The target is an Amphi-Trp domain-containing protein from Clostridia.

Target sequence: MKYQEGFFGSRSDFAEFIKKIIPDLFSKRLVVEGQSVVLPTDRDLEYKIKYDVDDDGGSFTLKVSWENEVAGDDDVEVEVDAD

Starting antibody Fv, numbered sequentially along each chain: VH: DVQLQESGPSLVKPSQTLSLTCSVTGDSITNFAGSWIRKFPGNRLEYMGYVYSKDDIHYNPSLKSRISITRDTSKNQYYLDLNSVTTEDTATYYCANGPLAYWGQGTLVTVSA VL: DIVLTQSPATLSVTPGNSVSLSCRASQSISSFLHWYQQKSHESPRLLIKFASSLASGIPSRFSGSGSGTDFTLSINSVETEDFGMYFCQQPNIYKSTFGGGTKLEIK

Modelled complex:
Amino acid sequence: MKYQEGFFGSRSDFAEFIKKIIPDLFSKRLVVEGQSVVLPTDRDLEYKIKYDVDDDGGSFTLKVSWENEVAGDDDVEVEVDAD
Amino acid sequence: DVQLQESGPSLVKPSQTLSLTCSVTGDSITNFAGSWIRKFPGNRLEYMGYVYSKDDIHYNPSLKSRISITRDTSKNQYYLDLNSVTTEDTATYYCANGPLAYWGQGTLVTVSA
Amino acid sequence: DIVLTQSPATLSVTPGNSVSLSCRASQSISSFLHWYQQKSHESPRLLIKFASSLASGIPSRFSGSGSGTDFTLSINSVETEDFGMYFCQQPNIYKSTFGGGTKLEIK
Repeated sequence: MKYQEGFFGSRSDFAEFIKKIIPDLFSKRLVVEGQSVVLPTDRDLEYKIKYDVDDDGGSFTLKVSWENEVAGDDDVEVEVDAD
Repeated sequence: DVQLQESGPSLVKPSQTLSLTCSVTGDSITNFAGSWIRKFPGNRLEYMGYVYSKDDIHYNPSLKSRISITRDTSKNQYYLDLNSVTTEDTATYYCANGPLAYWGQGTLVTVSA
Repeated sequence: DIVLTQSPATLSVTPGNSVSLSCRASQSISSFLHWYQQKSHESPRLLIKFASSLASGIPSRFSGSGSGTDFTLSINSVETEDFGMYFCQQPNIYKSTFGGGTKLEIK
């Protein structure tokens, strides 16, 4: 499932936006489309920055991601009891 | 500095297309997004959508099959087209920039037979 | 969609007194709420960005607070030019919604 929100603002509006979301992210109060954003505390986070710029425009991206390991098949052994 | 002004017909018949123009002075519309908002009788506001570039346009899902928002950077204008109007589309229509910090004065459009 | 419920619908106040206007969201929207003023025969005017940041040119008697679902616009020492409608907005450009408004009128 994918959730996203978007905003327009000046550079100073964006600075205010960042000042608000960072504390909320680490206190679990940041919400995107009703979903709380929770960074896991029990695994490594991969985070990267990207800066793309050309004659037509540019972008700056900060991405934080992580993997969850899900056991493929359960290792449940079925025991047959003879009663 | 930046000024926005809506223009277009004040009366539109049901089933026709409502077409409005937003003329911008004081800055180039290449520097900001153009948004449309309408206010119904009874003071209810509705965000209609925006255009920022040919590849960055978004419409309120409640209007998506009827609405088109475009721009002409050479004329420094934004446009609103709303198809298949009914009396429920009677409202004051505003254009604004992306963050809704600059608004036009609004134009009342009445949809009536 | 996010429903914003503003209360009261009408608020009568004598100039010089202070007031608070409420906006409640149907689900958490973090601090992502803007406030607008609209006087008779005028366009809306942006007052507060992101719950608490005062917009350019807005007098300091206006302030905003709140996060999550409960938000407040406060006007300290209401002046005669402050009467009119006040709207809150959830500004997510993909699904933006407005509250129904509070009318601030002279008592």

All structures and binding effects here are model predictions, and experiments might show something different.

## Trial 1: light-chain 32 and 50

Light-chain phenylalanine 32 (CDR-L1) was changed to leucine, and phenylalanine 50 (CDR-L2) to tyrosine. Both rings lay against target Phe7 and Phe17, with Phe32 also reaching Ile21 and Leu30, and Phe50 reaching Lys20.

According to the model, the pair likely had no effect on binding, and the parent sequence stayed. Leu32 lost target Ile21 and Leu30, while Tyr50 traded Phe7 for Glu16 and lost its backbone hydrogen bond to Lys20. This hydrophobic surface seemed to tolerate some repacking.

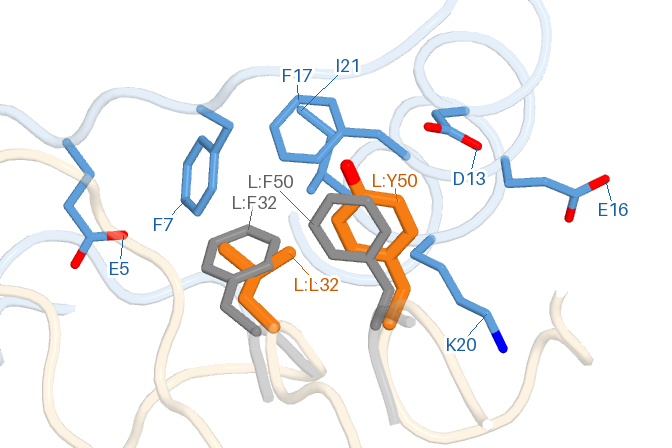
Light-chain phenylalanine 32 to leucine and phenylalanine 50 to tyrosine near target Phe7, Phe17 and Lys20, with old side chains gray, new ones orange and target residues blue. Only one of the repeated predictions is pictured each time, with dashes for its possible hydrogen bonds; the text counts only contacts that most of the models share.

## Trial 2: light-chain 30

The mutation was light-chain serine 30 to asparagine, in CDR-L1, where the serine hydrogen-bonded to the backbone of target Val31.

Of the two sequences, the variant was the better predicted binder, and it became the parent sequence. Asn30 kept the hydrogen bond and also packed against Val31, although light-chain Phe32 lost touch with target Leu30. The larger amide probably helped by covering more of this loop while still satisfying its backbone.

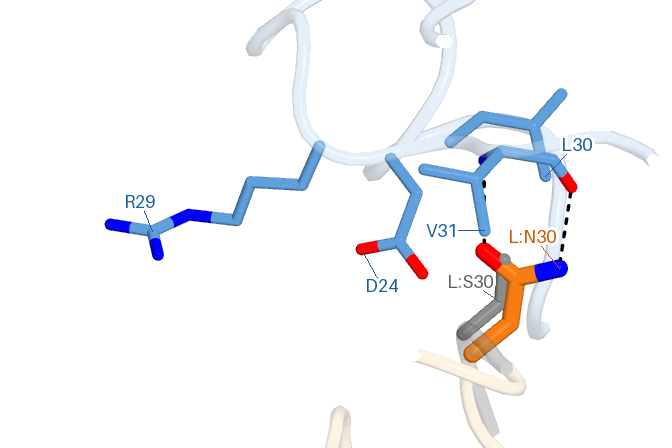
Light-chain serine 30 to asparagine, beside target Arg29, Leu30 and Val31.

## Trial 3: light-chain 52 and 93

This trial combined light-chain serine 52 to arginine (CDR-L2) with isoleucine 93 to valine (CDR-L3). The serine hydrogen-bonded to target Lys20. The isoleucine packed against target Gly6, Phe7 and Phe8 and shared a backbone-to-backbone hydrogen bond with Gly6.

With both swapped in, the antibody was predicted to bind more weakly, so they were dropped. Arg52 put a positive charge beside Lys20, and the shorter Val93 kept the backbone bond but no longer reached Phe7. Repulsion, lost packing or both could have been responsible.

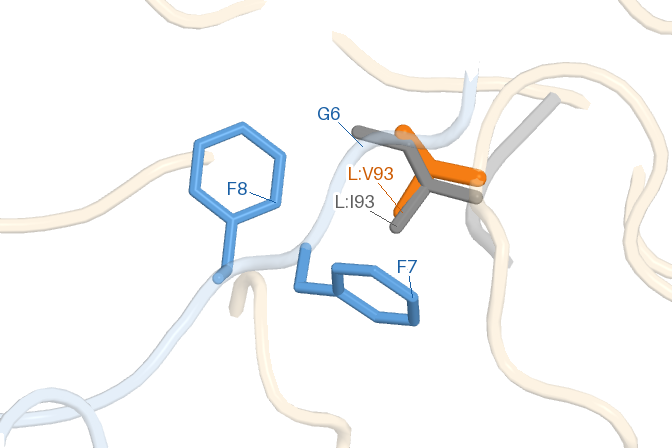
Light-chain isoleucine 93 to valine, with target Gly6, Phe7 and Phe8.

## Trial 4: light-chain 30 and 95

Light-chain asparagine 30, which sat against target Val31, went back to serine. Light-chain lysine 95, which made a salt bridge from CDR-L3 to target Glu33, became arginine.

The computed verdict was reduced binding, and the parent sequence stood. Ser30 retained the hydrogen bond without the packing, and Arg95 found no stable partner despite its unchanged charge. Undoing trial 2 might alone explain the decline, so the arginine's share was unclear.

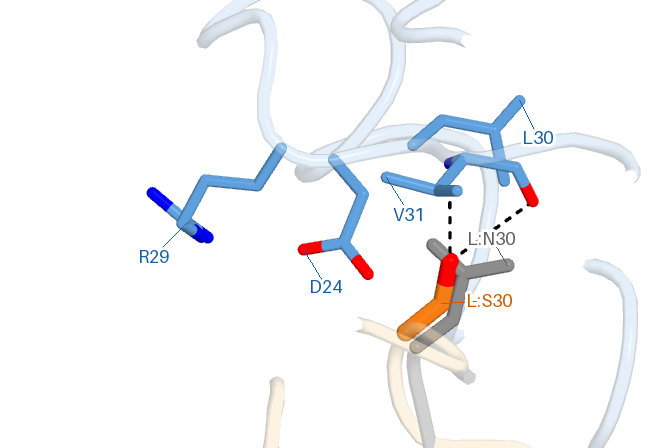
Light-chain asparagine 30 to serine, near target Leu30 and Val31.

## Trial 5: heavy-chain 53 and light-chain 52

Heavy-chain serine 53 (CDR-H2), which had no lasting contact with the target, became asparagine. Light-chain serine 52, hydrogen-bonded to target Lys20, became aspartate.

Together these were predicted to benefit binding, and both entered the parent sequence. Asp52 formed a salt bridge with Lys20, though it also lay near the like-charged target Glu16. Light-chain Ser31 gained packing on Lys20, light-chain Phe50 shifted its packing from Lys20 to Glu16, and heavy-chain Asn53 remained out of contact. The salt bridge was the likeliest explanation, consistent with the arginine result, but neither mutation was tested alone.

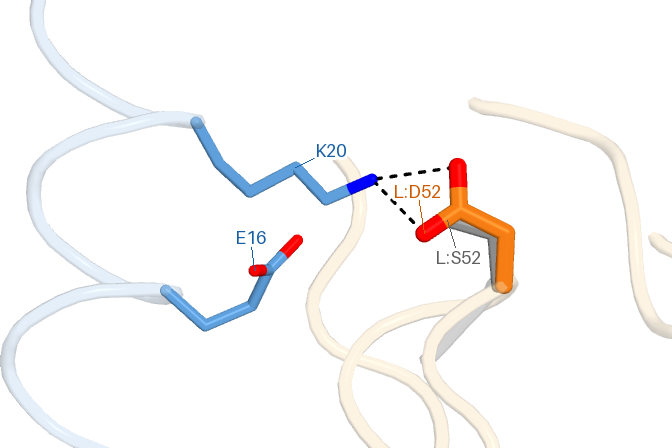
Light-chain serine 52 to aspartate, with target Glu16 and Lys20.

## Trial 6: light-chain 49 and 94

The mutations were light-chain lysine 49 to serine, in the framework, and tyrosine 94 to leucine, in CDR-L3. The lysine formed a salt bridge with target Asp13, and the tyrosine lay along target Gln4, Glu5 and Gly6.

The model suggested that the pair likely diminished binding, and neither was kept. Ser49 only grazed Asp13, and Leu94 held on to Gln4 alone. Losing either the charge pair or the broad ring covering the loop could have been costly.

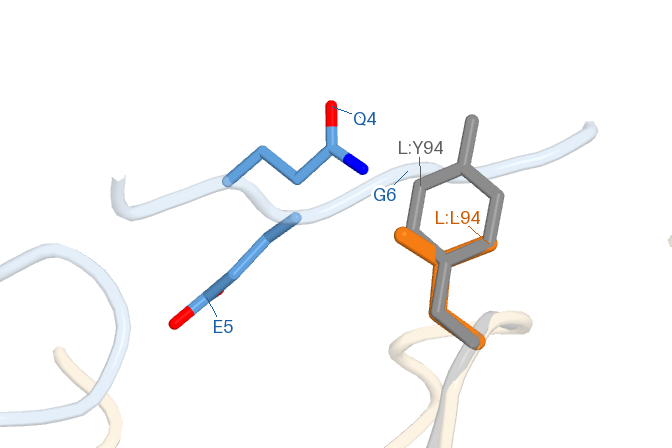
Light-chain tyrosine 94 to leucine, alongside target Gln4, Glu5 and Gly6.

## Trial 7: heavy-chain 52 and light-chain 27

Heavy-chain tyrosine 52 (CDR-H2), which packed against target Phe8, became leucine. Light-chain glutamine 27 (CDR-L1), which just brushed target Glu33 and Gly34, became tyrosine.

Between variant and parent sequence, neither was the better predicted binder, so the parent remained. Leu52 still met Phe8, and Tyr27 settled against Glu33 and Gly34. The added contact at the edge either mattered little or offset a cost of the leucine.

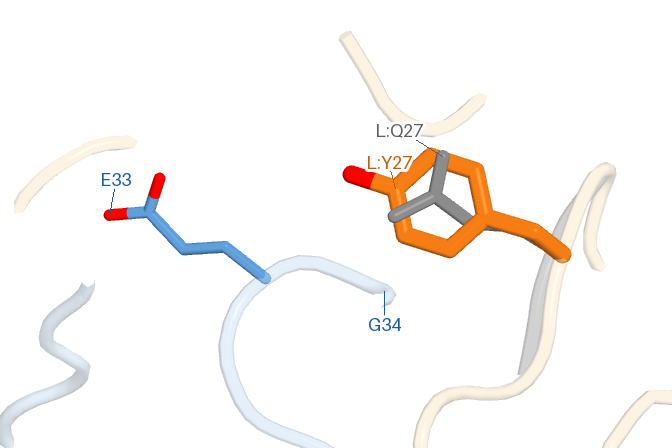
Light-chain glutamine 27 to tyrosine, next to target Glu33 and Gly34.

## Trial 8: light-chain 49 and 93

Light-chain lysine 49, the partner of target Asp13, was changed to glutamate. Light-chain isoleucine 93, resting on target Gly6 through Phe8, was changed to tyrosine.

These substitutions left the antibody a weaker binder in the model and were discarded. Tyr93 preserved the isoleucine's contacts, but Glu49 faced Asp13 with the same charge, and light-chain residues 50, 52 and 53 lost contacts with target Glu16. Charge reversal was the more obvious suspect, though the tyrosine's bulk could have contributed.

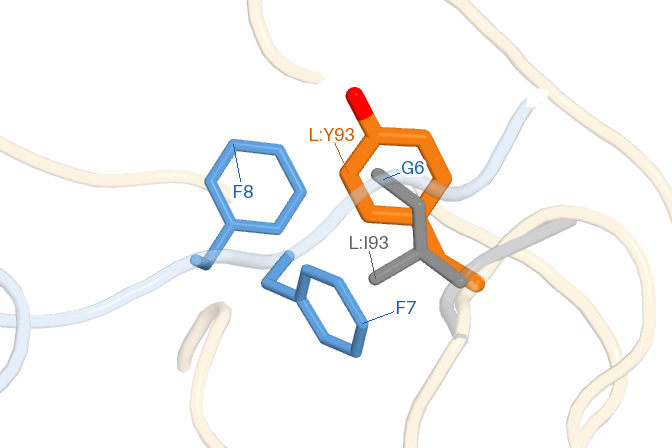
Light-chain isoleucine 93 to tyrosine, against target Gly6, Phe7 and Phe8.

## Trial 9: heavy-chain 99 and light-chain 50

This trial paired heavy-chain proline 99 to alanine (CDR-H3) with light-chain phenylalanine 50 to leucine. The proline touched target Phe8 and Gly9, and the phenylalanine lay on Asp13, Glu16 and Phe17 of the target helix.

The prediction was improved binding, and both mutations joined the parent sequence. Ala99 kept only Phe8. Leu50 gave up Asp13 but retained Glu16, Phe17 and a hydrogen bond from its own backbone to target Lys20. The contacts did not explain the gain; perhaps a smaller side chain fitted the helix better, or removing the proline let CDR-H3 relax.

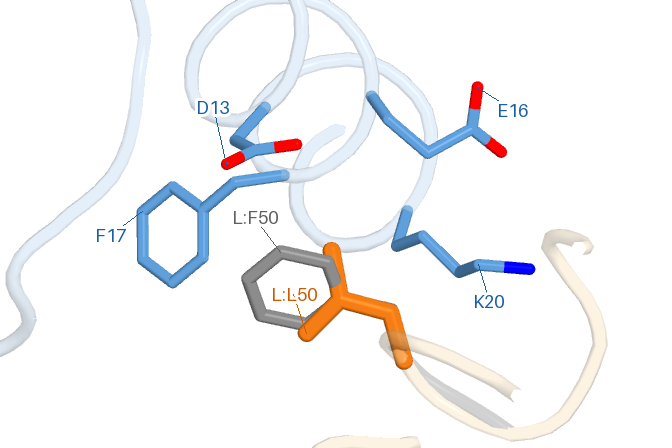
Light-chain phenylalanine 50 to leucine, with target Asp13, Glu16, Phe17 and Lys20.

## Trial 10: heavy-chain 33 and 52

Heavy-chain alanine 33 (CDR-H1) became aspartate, and heavy-chain tyrosine 52 became phenylalanine. Both original residues packed against target Phe8.

The combination was predicted to be detrimental to binding and was set aside. Both replacements still touched Phe8, so the contacts offered no explanation. Burying a carboxylate against an aromatic ring is generally expensive, which made Asp33 a plausible cause, although the missing tyrosine hydroxyl might also have mattered.

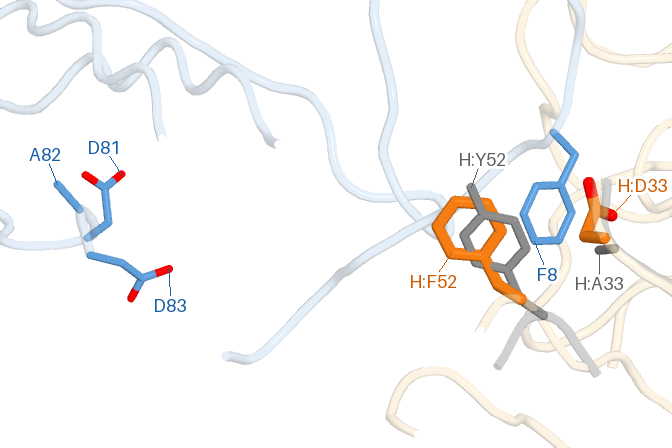
Heavy-chain tyrosine 52 to phenylalanine and alanine 33 to aspartate, with target Phe8 and Asp81 through Asp83.

## Trial 11: light-chain 91 and 92

In CDR-L3, light-chain proline 91 was changed to leucine and asparagine 92 to glutamine. The proline touched target Phe7, while the asparagine packed on target Glu5 and hydrogen-bonded to the backbone of Gly6.

By the model's account, binding likely fell sharply, and the parent sequence was retained. Leu91 still touched Phe7 and Gln92 still touched Glu5, but the hydrogen bond was gone. The longer glutamine probably misplaced its amide, and removing the proline may have loosened the loop.

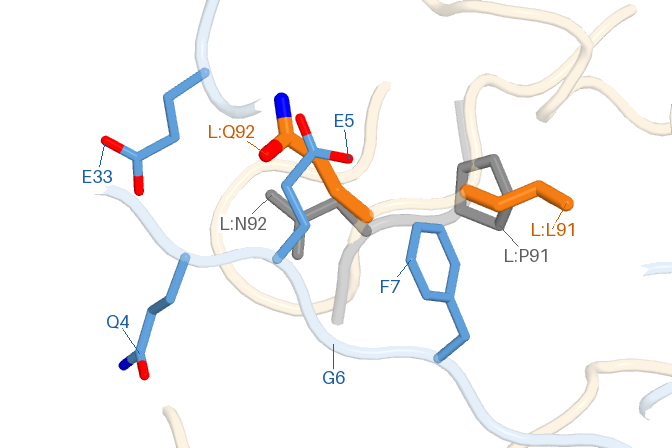
Light-chain asparagine 92 to glutamine and proline 91 to leucine, near target Glu5, Gly6 and Phe7.

## Trial 12: heavy-chain 52 and light-chain 92

Heavy-chain tyrosine 52, against target Phe8, became histidine. Light-chain asparagine 92, bonded to the backbone of target Gly6, became arginine.

Of the two, the parent sequence was by far the better predicted binder, and it stayed. His52 still contacted Phe8, and Arg92 gained packing on target Phe7 and a salt bridge to Glu5. However, the Gly6 bond disappeared, and light-chain Tyr94 lost Glu5 and Gly6. The new charge pair apparently could not make up for the disturbed loop and any cost of the histidine.

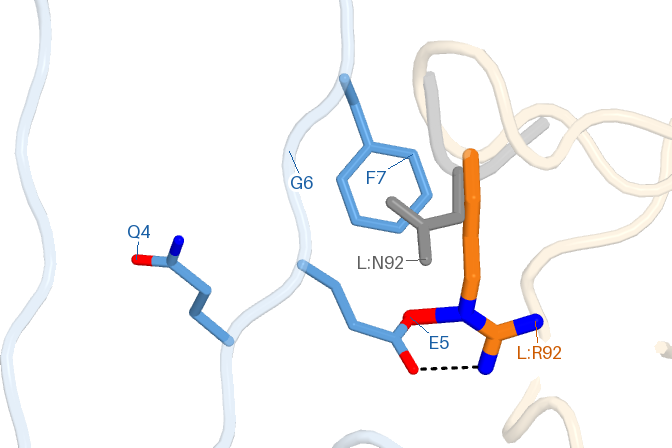
Light-chain asparagine 92 to arginine, with target Gln4 through Phe7.

## Trial 13: light-chain 92

Light-chain asparagine 92, the partner of target Glu5 and Gly6, was changed to serine on its own.

With serine in place, the antibody was predicted to bind more weakly, and the asparagine was kept. Ser92 touched target Phe7 but lost both original contacts. Every replacement tried here had broken the Gly6 hydrogen bond, suggesting that asparagine had the particular length and geometry to make it.

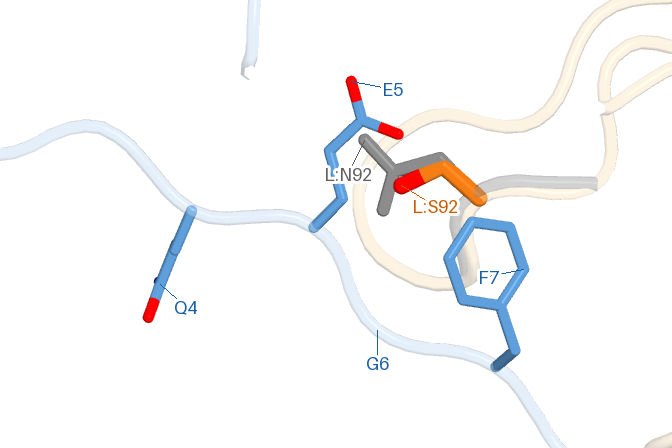
Light-chain asparagine 92 to serine, beside target Glu5, Gly6 and Phe7.

## Trial 14: heavy-chain 52 and 98

The mutations were heavy-chain tyrosine 52 to leucine and glycine 98 to glutamate (CDR-H3). The tyrosine packed against target Phe8, which the glycine only skimmed.

The modelled verdict was reduced binding, leaving the parent sequence unchanged. Leu52 now made only marginal contact with Phe8, and Glu98 had no consistent target contact. Since the leucine had been tolerated in trial 7, albeit with a different partner and parent, the glutamate may have disturbed the pocket around Phe8.

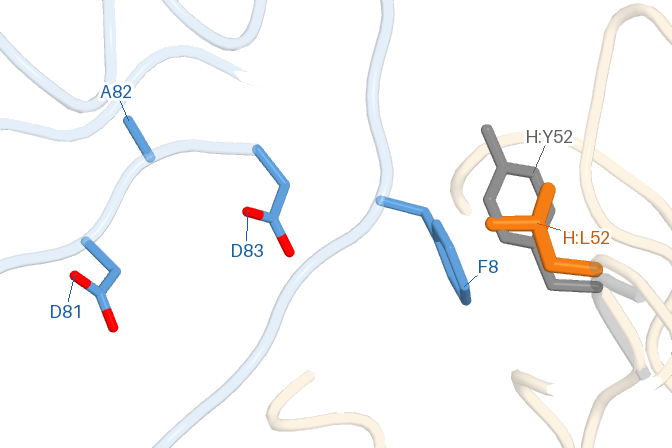
Heavy-chain tyrosine 52 to leucine, with target Phe8 and Asp81 through Asp83.

## Trial 15: light-chain 28 and 52

Light-chain serine 28 (CDR-L1), touching target Val31, became arginine. Light-chain aspartate 52, paired with target Lys20, became glutamate.

The pair was predicted to be neutral for binding and was not carried forward. Arg28 kept Val31 and added a hydrogen bond to the backbone of target Arg29. Glu52 preserved the salt bridge, packed on Lys20 and no longer lay close to target Glu16. Either acid seemed to serve, and the extra contacts brought no clear gain.

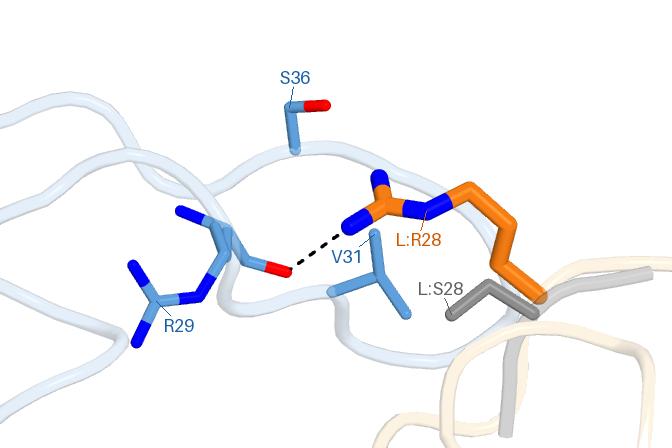
Light-chain serine 28 to arginine, near target Arg29 and Val31.

## The resulting design

The best design came from trial 9. It carried heavy-chain serine 53 to asparagine and proline 99 to alanine, with light-chain serine 30 to asparagine, phenylalanine 50 to leucine and serine 52 to aspartate. It was predicted to bind far better than the starting antibody, with a confidently modelled interface.

Final sequence: VH: DVQLQESGPSLVKPSQTLSLTCSVTGDSITNFAGSWIRKFPGNRLEYMGYVYNKDDIHYNPSLKSRISITRDTSKNQYYLDLNSVTTEDTATYYCANGALAYWGQGTLVTVSA VL: DIVLTQSPATLSVTPGNSVSLSCRASQSINSFLHWYQQKSHESPRLLIKLADSLASGIPSRFSGSGSGTDFTLSINSVETEDFGMYFCQQPNIYKSTFGGGTKLEIK

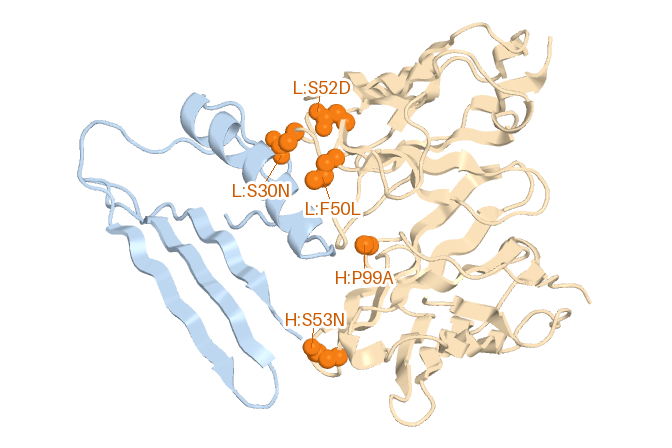
The whole final complex, with the target pale blue, the antibody pale orange and side chains that differ from the start as orange spheres.

## What the target wants

Along the target's Gln4 to Phe8 loop, the predictions favored light-chain Asn92, whose hydrogen bond to Gly6 no replacement reproduced, flanked by Pro91, Ile93 and Tyr94. Around target Phe8, they favored uncharged side chains: heavy-chain Ala33, Tyr50, Tyr52 and Ala99.

On the target helix, they favored hydrophobic light-chain residues at 32 and 50 against Phe17, a positive charge at light-chain 49 for Asp13, and an acid at light-chain 52 for Lys20. At target Val31, light-chain Asn30 was preferred to serine, offering packing as well as a hydrogen bond.

The predictions argued against like charges facing Asp13 or Lys20, acids near Phe8, and smaller side chains at light-chain 93 and 94, although all of that evidence came from paired mutations. The clearest warning was against giving up the hydrogen bond from light-chain Asn92 to the target backbone.